The starting design is a 94-residue minibinder with three helices. Its target is a TcdB toxin N-terminal helical domain-containing protein from Escherichia coli, possibly just one domain of it. At the outset, the binder cannot be placed reliably on the target.

Target sequence: MSPKDKKLIKILKDEIRTYISLPEKNSRKGIESLKNQASILEKLRADVSPVVQDNISEIISSLHSEYKSLKVEIDKKFM

Starting design: SRRRLARLARRGKRRLRRIIRRVVRRREARGLPPVRVELFSPISPVGDIILLIINLIRFIFSPGAEDVQEEFGPELQEFVEEVLDELEEVLEED

Folding the sequences together gives this model.
């Protein structure tokens, strides 16, 4: 495992720990955490097999969909 | 090492599969739609761990699953912390 991948996994670990500890995931911090997780996964995607690449791409797409849904919910609160 | 990562991934997949089955049964009892989670085998140890962690987050903490979060959130948090701690230990060996 490359030193770059080890660093990325440690950053991902810290981001996941931050996300699950949030008192309200339906929040600005929750959206930012999901975006950060997707960004880290895009960087790790280059170092895995084609099968895992496809699966990671699906997870990235799901994370994008999730924080877009959270943004809609947050925007509705200001109506 | 690769062998230690592979053992971690197998244990994590088994434990995740047990959690998923319990959540699916609970949702069926409530008349809720099934949850789809794909587990790949064999996958590289790094890939397996990454997918496991992200699937757990997506599975439990997605919007619209607040009841699932309340019932299974603590168990999932404990599992994620255990997996992340072991992953960090293995990474320090390398």
């Amino acid at each position: 495992m490359s030193p770059k991948d080890k660093k990325l996994i440690k950053i991902l670990k810290d981001e996941i720990r931050t996300y699950i500890s949030l008192p309200e995931k339906n929040s600005r911090k929750g959206i930012e955490s999901l975006k950060n997780q997707a960004s880290i996964l895009e960087k790790l995607r280059a170092d895995v097999s084609p099968v895992v690449q496809d699966n990671i791409s699906e997870i990235i797409s799901s994370l994008h969909s999730e924080y877009k849904s959270l943004k809609v919910e947050i925007d509705k609160k200001f109506m | 090492s690769r062998r230690r990562l592979a053992r971690l991934a197998r244990r994590g997949k088994r434990r995740l599969r047990r959690i998923i089955r319990r959540v699916v049964r609970r949702r069926e009892a409530r008349g809720l739609p099934p949850v789809r989670v794909e587990l790949f085998s064999p996958i590289s140890p790094v890939g397996d761990i990454i997918l496991l962690i992200i699937n757990l987050i997506r599975f439990i903490f997605s919007p619209g699953a607040e009841d699932v979060q309340e019932e299974f959130g603590p168990e999932l948090q404990e599992f994620v912390e255990e997996v992340l701690d072991e992953l960090e230990e293995v990474l320090e060996e390398d």

All structures and binding effects here are computed estimates that experiments would have to confirm. Each mutant is made from the best design so far and compared with it, and edits carry forward only when the mutant comes out ahead.

## Mutant 1: positions 47 and 62

Do G to I at position 47, in the binder's second helix, and S to N at position 62, in a loop, leave the target bound more firmly in the model? Neither old residue has contacts that can be trusted.

Yes, more firmly, and both edits carry forward. The binder now takes a definite position, with I47 against the target's L44, while N62 finds no lasting partner. Isoleucine probably supplies a hydrophobic anchor that glycine cannot, though neither edit is tested alone.

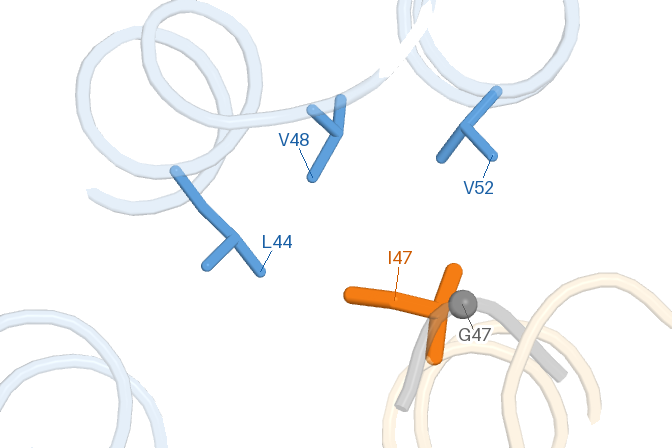
G to I at position 47 is shown near the target's L44, V48 and V52, with the old side chain gray, the new one orange and target residues blue. Throughout, dashed lines are the polar contacts of just the one model drawn; some don't hold up in repeat predictions, and the text doesn't count them.

## Mutant 2: positions 81 and 88

What is the predicted net effect of E to L at position 81 and E to V at position 88, both in the third helix? E81 grazes the target's R17 and I20, while E88 lies against the target's K13 and forms a salt bridge with it.

A net loss in predicted binding, and the binder's placement becomes uncertain. Removing two negative charges beside a basic patch is a likely cause.

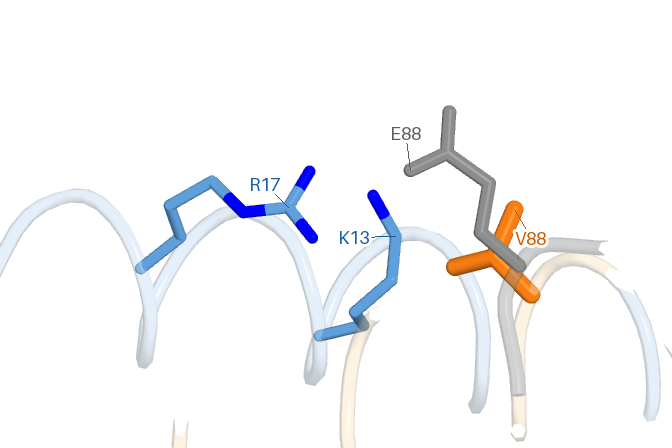
E to V at position 88 is shown with the target's K13 and R17.

## Mutant 3: positions 87 and 88

Do L to W at position 87 and E to Q at position 88 improve the modelled fit? L87 brushes the target's I9, and E88 pairs with the target's K13.

No, predicted binding worsens, and no dependable arrangement emerges. Glutamine keeps glutamate's shape without its charge, so the salt bridge may matter, but the bulky tryptophan could also be responsible.

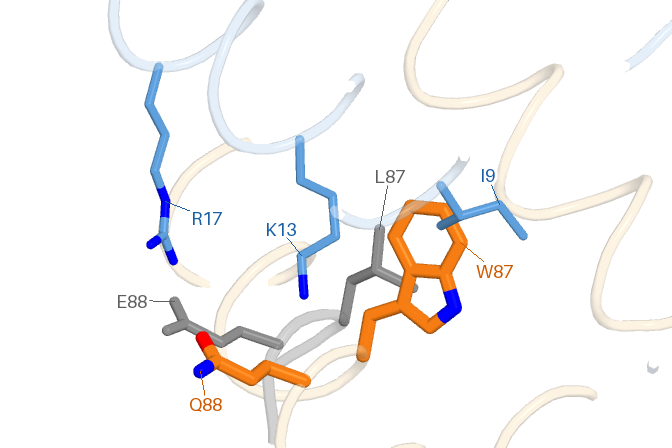
E to Q at position 88 and L to W at position 87 appear with the target's I9, K13 and R17.

## Mutant 4: positions 61 and 88

Do the predictions support keeping F to E at position 61 and E to V at position 88? F61, in a loop, rests on the target's Y19 and K25, and E88 bridges to the target's K13.

No, the pair seems to undermine predicted binding severely, leaving the docking unresolved. Glutamate might complement a lysine, but it probably cannot replace an aromatic ring's broad contact, and the charge at 88 is gone too.

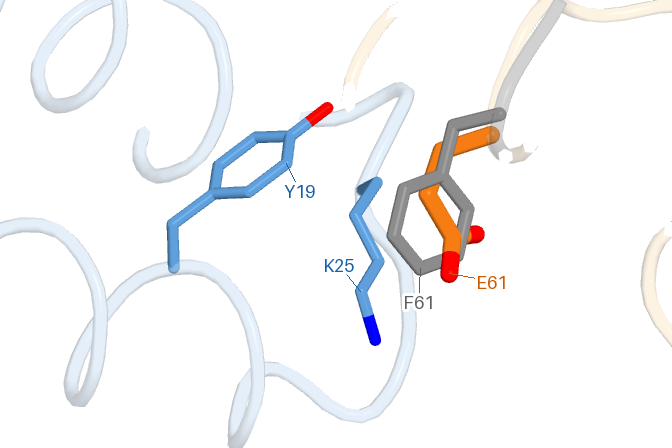
F to E at position 61 is drawn beside the target's Y19 and K25.

## Mutant 5: positions 85 and 88

Plainly put, do D to E at position 85 and E to V at position 88 help or harm predicted binding? D85 and E88 form salt bridges with the target's R17 and K13, respectively.

They harm it, and the model cannot settle on a placement. Position 85 stays acidic, so suspicion falls mainly on the charge lost at 88.

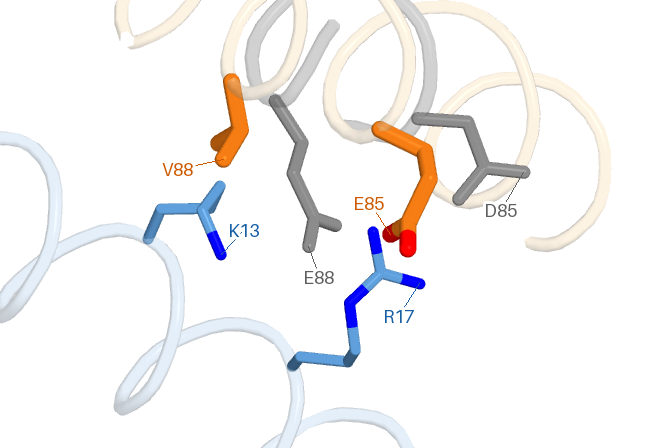
E to V at position 88 and D to E at position 85 are laid onto the earlier design's pose, near the target's K13 and R17.

## Mutant 6: positions 57 and 87

What is the verdict on I to N at position 57 and L to E at position 87: tighter, looser or the same? I57, in the second helix, sits against the target's Y19 and I20, while L87 just reaches the target's I9.

Much looser in the prediction, with no trustworthy arrangement. Short, polar asparagine probably gives up packing without reaching a new partner, and glutamate puts a charge near a hydrophobic side chain.

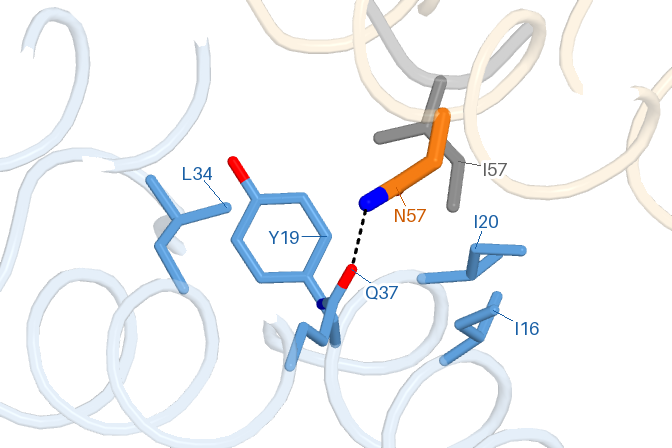
I to N at position 57 is shown among the target's I16, Y19, I20, L34 and Q37.

## Mutant 7: aromatic rings at 57 and 87

Would I to F at position 57 and L to F at position 87 give a firmer predicted hold? I57 meets the target's Y19 and I20, and L87 lightly touches the target's I9.

No, the predicted hold is less firm, and the binder's position is unclear. Both sites stay hydrophobic, so a rigid ring may be the wrong shape for at least one.

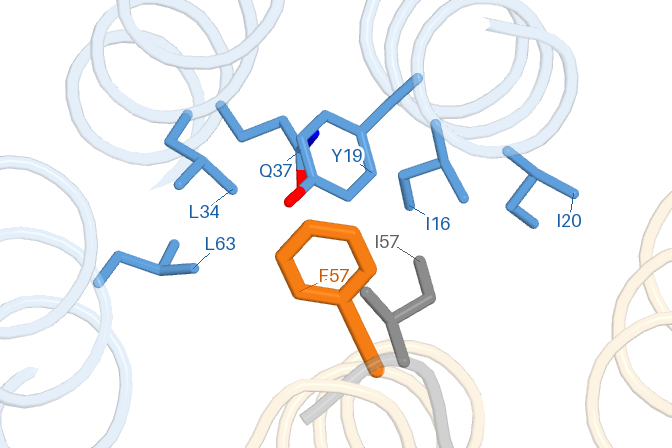
I to F at position 57 appears with the target's I16, Y19, I20, L34, Q37 and L63.

## Mutant 8: positions 53 and 84

What net effect is expected from I to P at position 53 and L to I at position 84? I53 contacts the target's I16, and L84 lies across the target's K13, I16 and R17.

A net loss in expected binding, without a reliable docking. Proline tends to break helices and may distort the second one, although isoleucine's different branching could also disturb the fit.

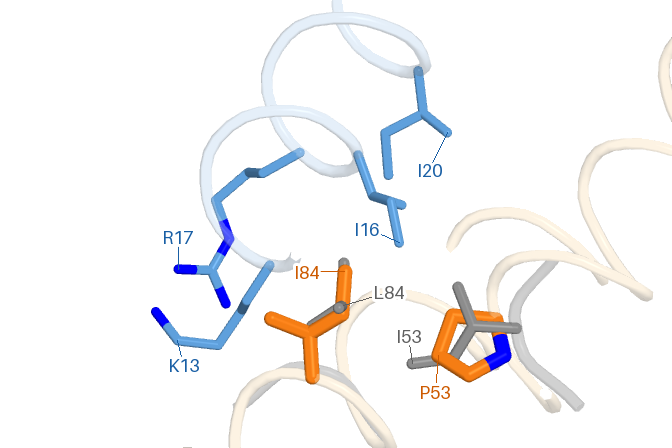
L to I at position 84 and I to P at position 53 are drawn with the target's K13, I16, R17 and I20.

## Mutant 9: positions 40 and 85

Do F to L at position 40 and D to Q at position 85 make the modelled surfaces match better? F40, in a loop, leans on the target's N55 and I59, and D85 pairs with the target's R17.

No, predicted binding is about unchanged, and the edits are not kept. L40 has no consistent contact, and Q85 only skims the target's R17. Neither original contact seems essential in this design.

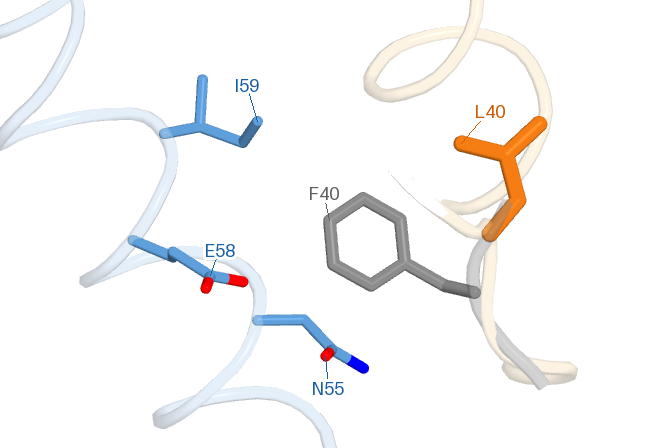
F to L at position 40 is shown near the target's N55, E58 and I59.

## Mutant 10: positions 51 and 57

Should L to F at position 51 and I to R at position 57 go forward? In the second helix, L51 touches the target's I56 and I59, and I57 the target's Y19 and I20.

Yes, they seem to boost predicted binding and are kept. F51 meets the target's N55 and I59. R57 retains the target's Y19 and adds a hydrogen bond to its Q37 and a salt bridge to its E66. Arginine's length and charged tip plausibly reach partners that isoleucine, asparagine and phenylalanine cannot, though F51 may contribute. The gain comes even as the binder's I54 leaves the target's L41 and the binder's L84 leaves the target's I16.

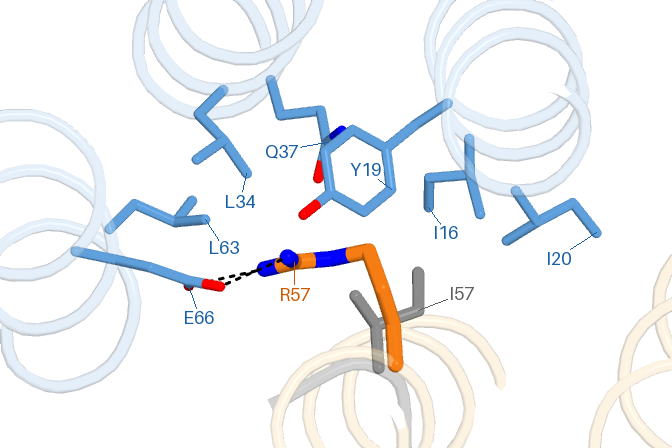
I to R at position 57 is drawn among the target's I16, Y19, I20, L34, Q37, L63 and E66.

## Mutant 11: positions 50 and 94

Do I to L at position 50 and D to E at position 94 help or harm in the model? I50, in the second helix, rests against the target's L12, and the terminal D94 grazes the target's K6.

They harm predicted binding greatly. L50 touches the target's I9 and L12, and E94 bridges to its K6. However, the binder's E88 loses its salt bridge to the target's K13, and the binder's L91 loses its packing and backbone hydrogen bond with the target's K6. These conservative edits may unseat the end of the third helix.

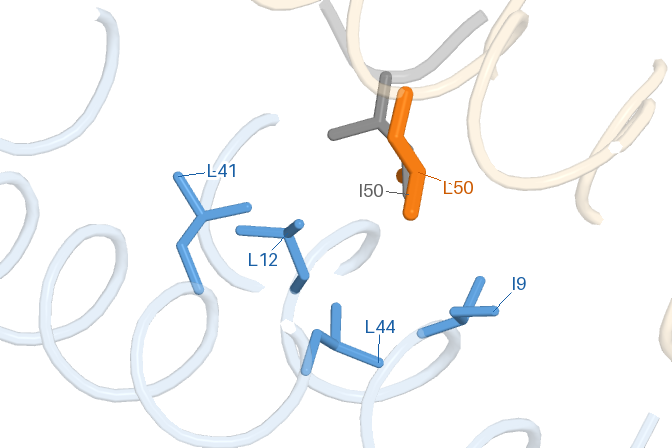
I to L at position 50 appears with the target's I9, L12, L41 and L44.

## Mutant 12: positions 16 and 51

Is binding predicted to be tighter, looser or the same with L to F at position 16 and F to H at position 51? L16, in the first helix, has no regular target contact, and F51 lies on the target's N55 and I59.

Tighter, by the prediction, and both edits are kept. F16 also lacks a regular contact, while H51 keeps only the target's I59. The binder's P42 and S44 gain the target's N55 and V52, respectively, and the binder's I54 loses the target's I59. The smaller ring may let the nearby loop approach, but the contacts do not clearly explain the gain.

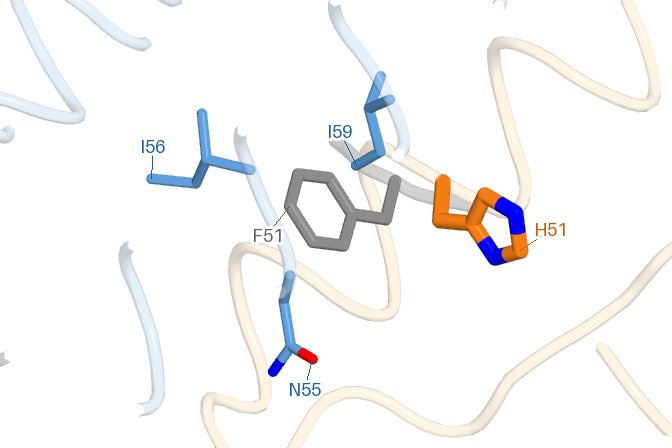
F to H at position 51 is shown with the target's N55, I56 and I59.

## Mutant 13: positions 53 and 80

Do I to V at position 53 and V to L at position 80 hold the target more firmly in the model? I53 touches the target's I16, and V80, in the third helix, its I20.

Yes, more firmly, and both carry forward. Each new residue keeps the same partner. The binder's I54 regains the target's I59, and R57 adds the target's I16. The binder's P42 leaves the target's N55, and the binder's E92 loses a salt bridge to the target's K10. Trimming one side chain while enlarging the other may seat the helices more snugly.

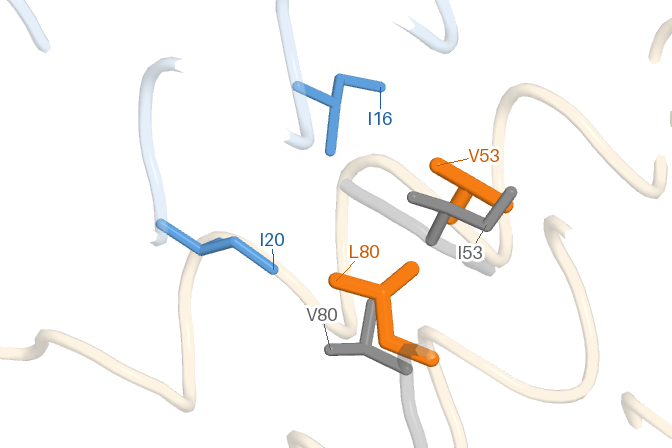
V to L at position 80 and I to V at position 53 are drawn with the target's I16 and I20.

## Mutant 14: positions 50 and 91

What is the computed net effect of I to Y at position 50 and L to W at position 91? I50 contacts the target's L12, and L91, late in the third helix, its M1 and I9.

A large net loss in computed binding. Y50 touches the target's L12 and L41, while W91 switches to its K6 and K10, with a backbone hydrogen bond to K6. The binder's E88 loses a salt bridge it had acquired with the target's R17. The large rings may crowd the interface, and since leucine at 50 also accompanies a steep drop, that site may be sensitive to shape.

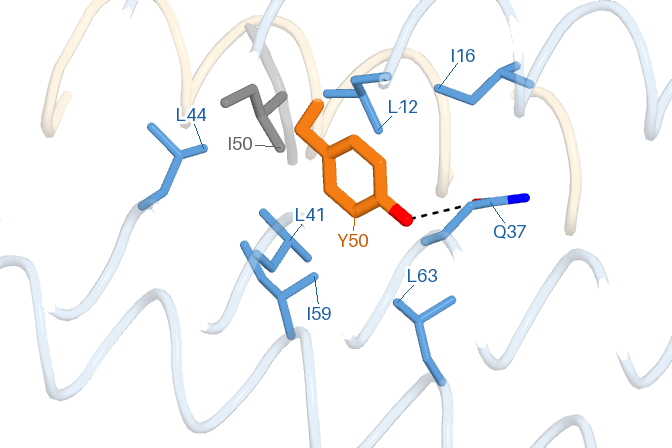
I to Y at position 50 is shown among the target's L12, I16, Q37, L41, L44, I59 and L63.

## Mutant 15: positions 51 and 84

Do H to L at position 51 and L to G at position 84 improve predicted complementarity? H51 sits on the target's I59, and L84 on its K13 and R17.

No, predicted binding worsens sharply, and the binder shifts. L51 meets the target's I56, while G84 only skims its K13, I16 and R17. The binder's R36, V46 and I47 gain the target's E58, D5 and L44, respectively, but the binder's I47, I54 and R57 lose the target's I56, I59 and I16. Leucine at 51 is tolerated in earlier designs, so glycine, which removes packing and destabilizes helices, is the likelier cause.

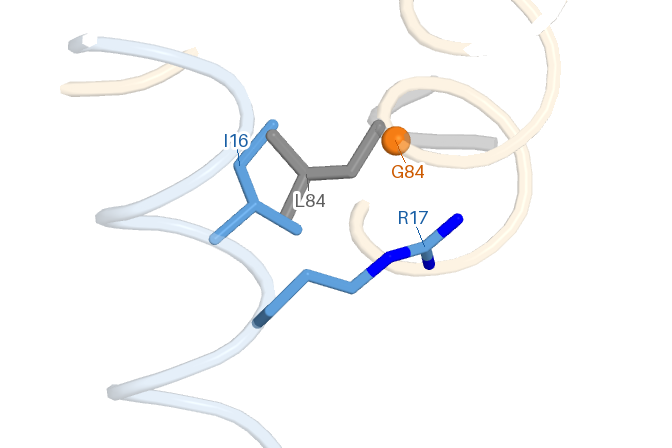
L to G at position 84 is shown near the target's I16 and R17, with the old binder laid onto the new pose.

## Mutant 16: positions 47 and 61

Are I to G at position 47 and F to E at position 61 worth taking forward? I47 nestles against the target's V52 and I56, and F61 against its K25 and N26.

No, they seem to undermine predicted binding badly, and the placement becomes unreliable. The mutant probably loses anchors at both ends of the second helix, though their separate costs are unknown.

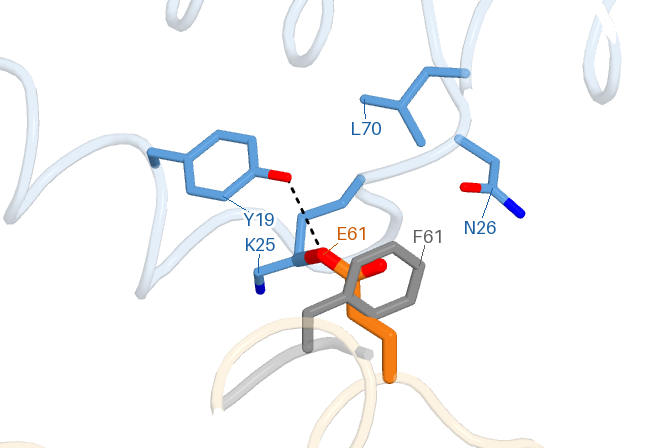
F to E at position 61 appears with the target's Y19, K25, N26 and L70.

## Mutant 17: positions 47 and 57

Do I to M at position 47 and R to V at position 57 help or harm expected binding? I47 touches the target's V52 and I56. R57 lies along the target's I16, Y19 and Q37, hydrogen bonding to Q37 and pairing with its E66.

They harm expected binding considerably. M47 keeps both partners, but V57 retains only the target's Y19, which points to the missing arginine as the main cost. The binder's F61 gains the target's I20, while L84 loses the target's K13 and E88 its bridge to the target's R17.

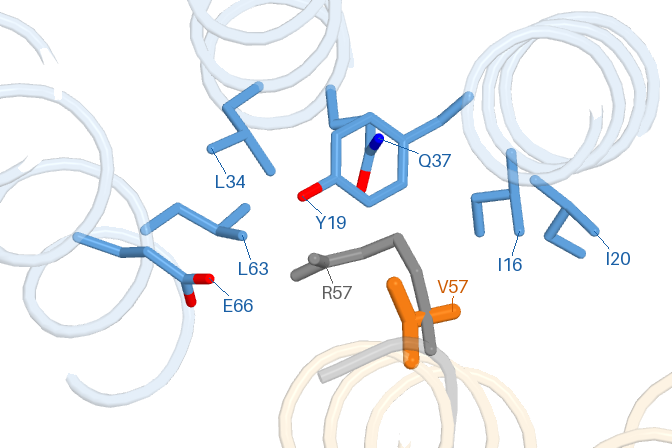
R to V at position 57 is drawn among the target's I16, Y19, I20, L34, Q37, L63 and E66.

## Mutant 18: positions 61 and 88

What is the verdict on F to Q at position 61 and E to R at position 88: tighter, looser or the same? F61 rests on the target's K25 and N26, and E88 bridges to its K13 and R17.

Far looser in the prediction, with no credible docking. Arginine at 88 probably repels the basic patch, while glutamine at 61 gives up the ring's packing.

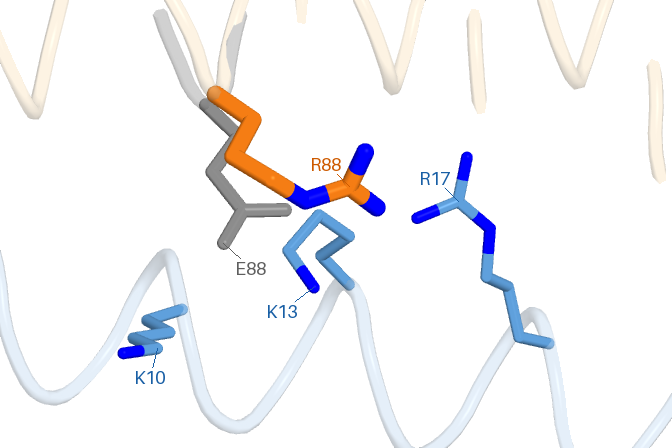
E to R at position 88 is laid onto the earlier design's pose, beside the target's K10, K13 and R17.

## What the target favors

Mutant 13 is the best design overall, with a confidently modelled interface and far better predicted binding than the start. It carries F16, I47, H51, V53, R57, N62 and L80.

Final design: SRRRLARLARRGKRRFRRIIRRVVRRREARGLPPVRVELFSPISPVIDIIHLVINLRRFIFNPGAEDVQEEFGPELQEFLEEVLDELEEVLEED

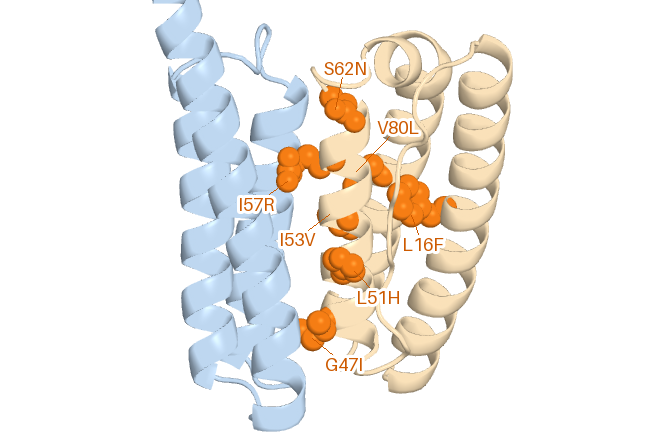
The final complex shows the target in pale blue and the binder in pale orange, with side chains that differ from the start as orange spheres.

The predictions favor a mostly hydrophobic face on the binder's second helix: I47 against the target's V52 and I56, I50 against its L12, V53 against its I16, and H51 and I54 against its I59. Near the helix's end they favor long, positive side chains. R57 reaches the target's Q37 and E66, and R58, which is never varied, reaches its S62 and E66. Just beyond, they favor the ring of F61 against the target's K25 and N26.

On the third helix, the predictions favor leucines at 80, 84, 87 and 91, covering the target's I20, K13, R17, I9 and M1. They also favor an acid at 88 facing the target's K13 and R17, since every mutant lacking it fares worse. The binder's F40 and D85 appear more forgiving.

They disfavor glycine or proline in the contacting helices, polar replacements for F61, short side chains at 57, reshaping I50, and large rings at 57, 87 or 91. Because edits always come in pairs, each preference is an inference. Several mutants add contacts yet lose predicted binding, so a new contact should be weighed against what it displaces.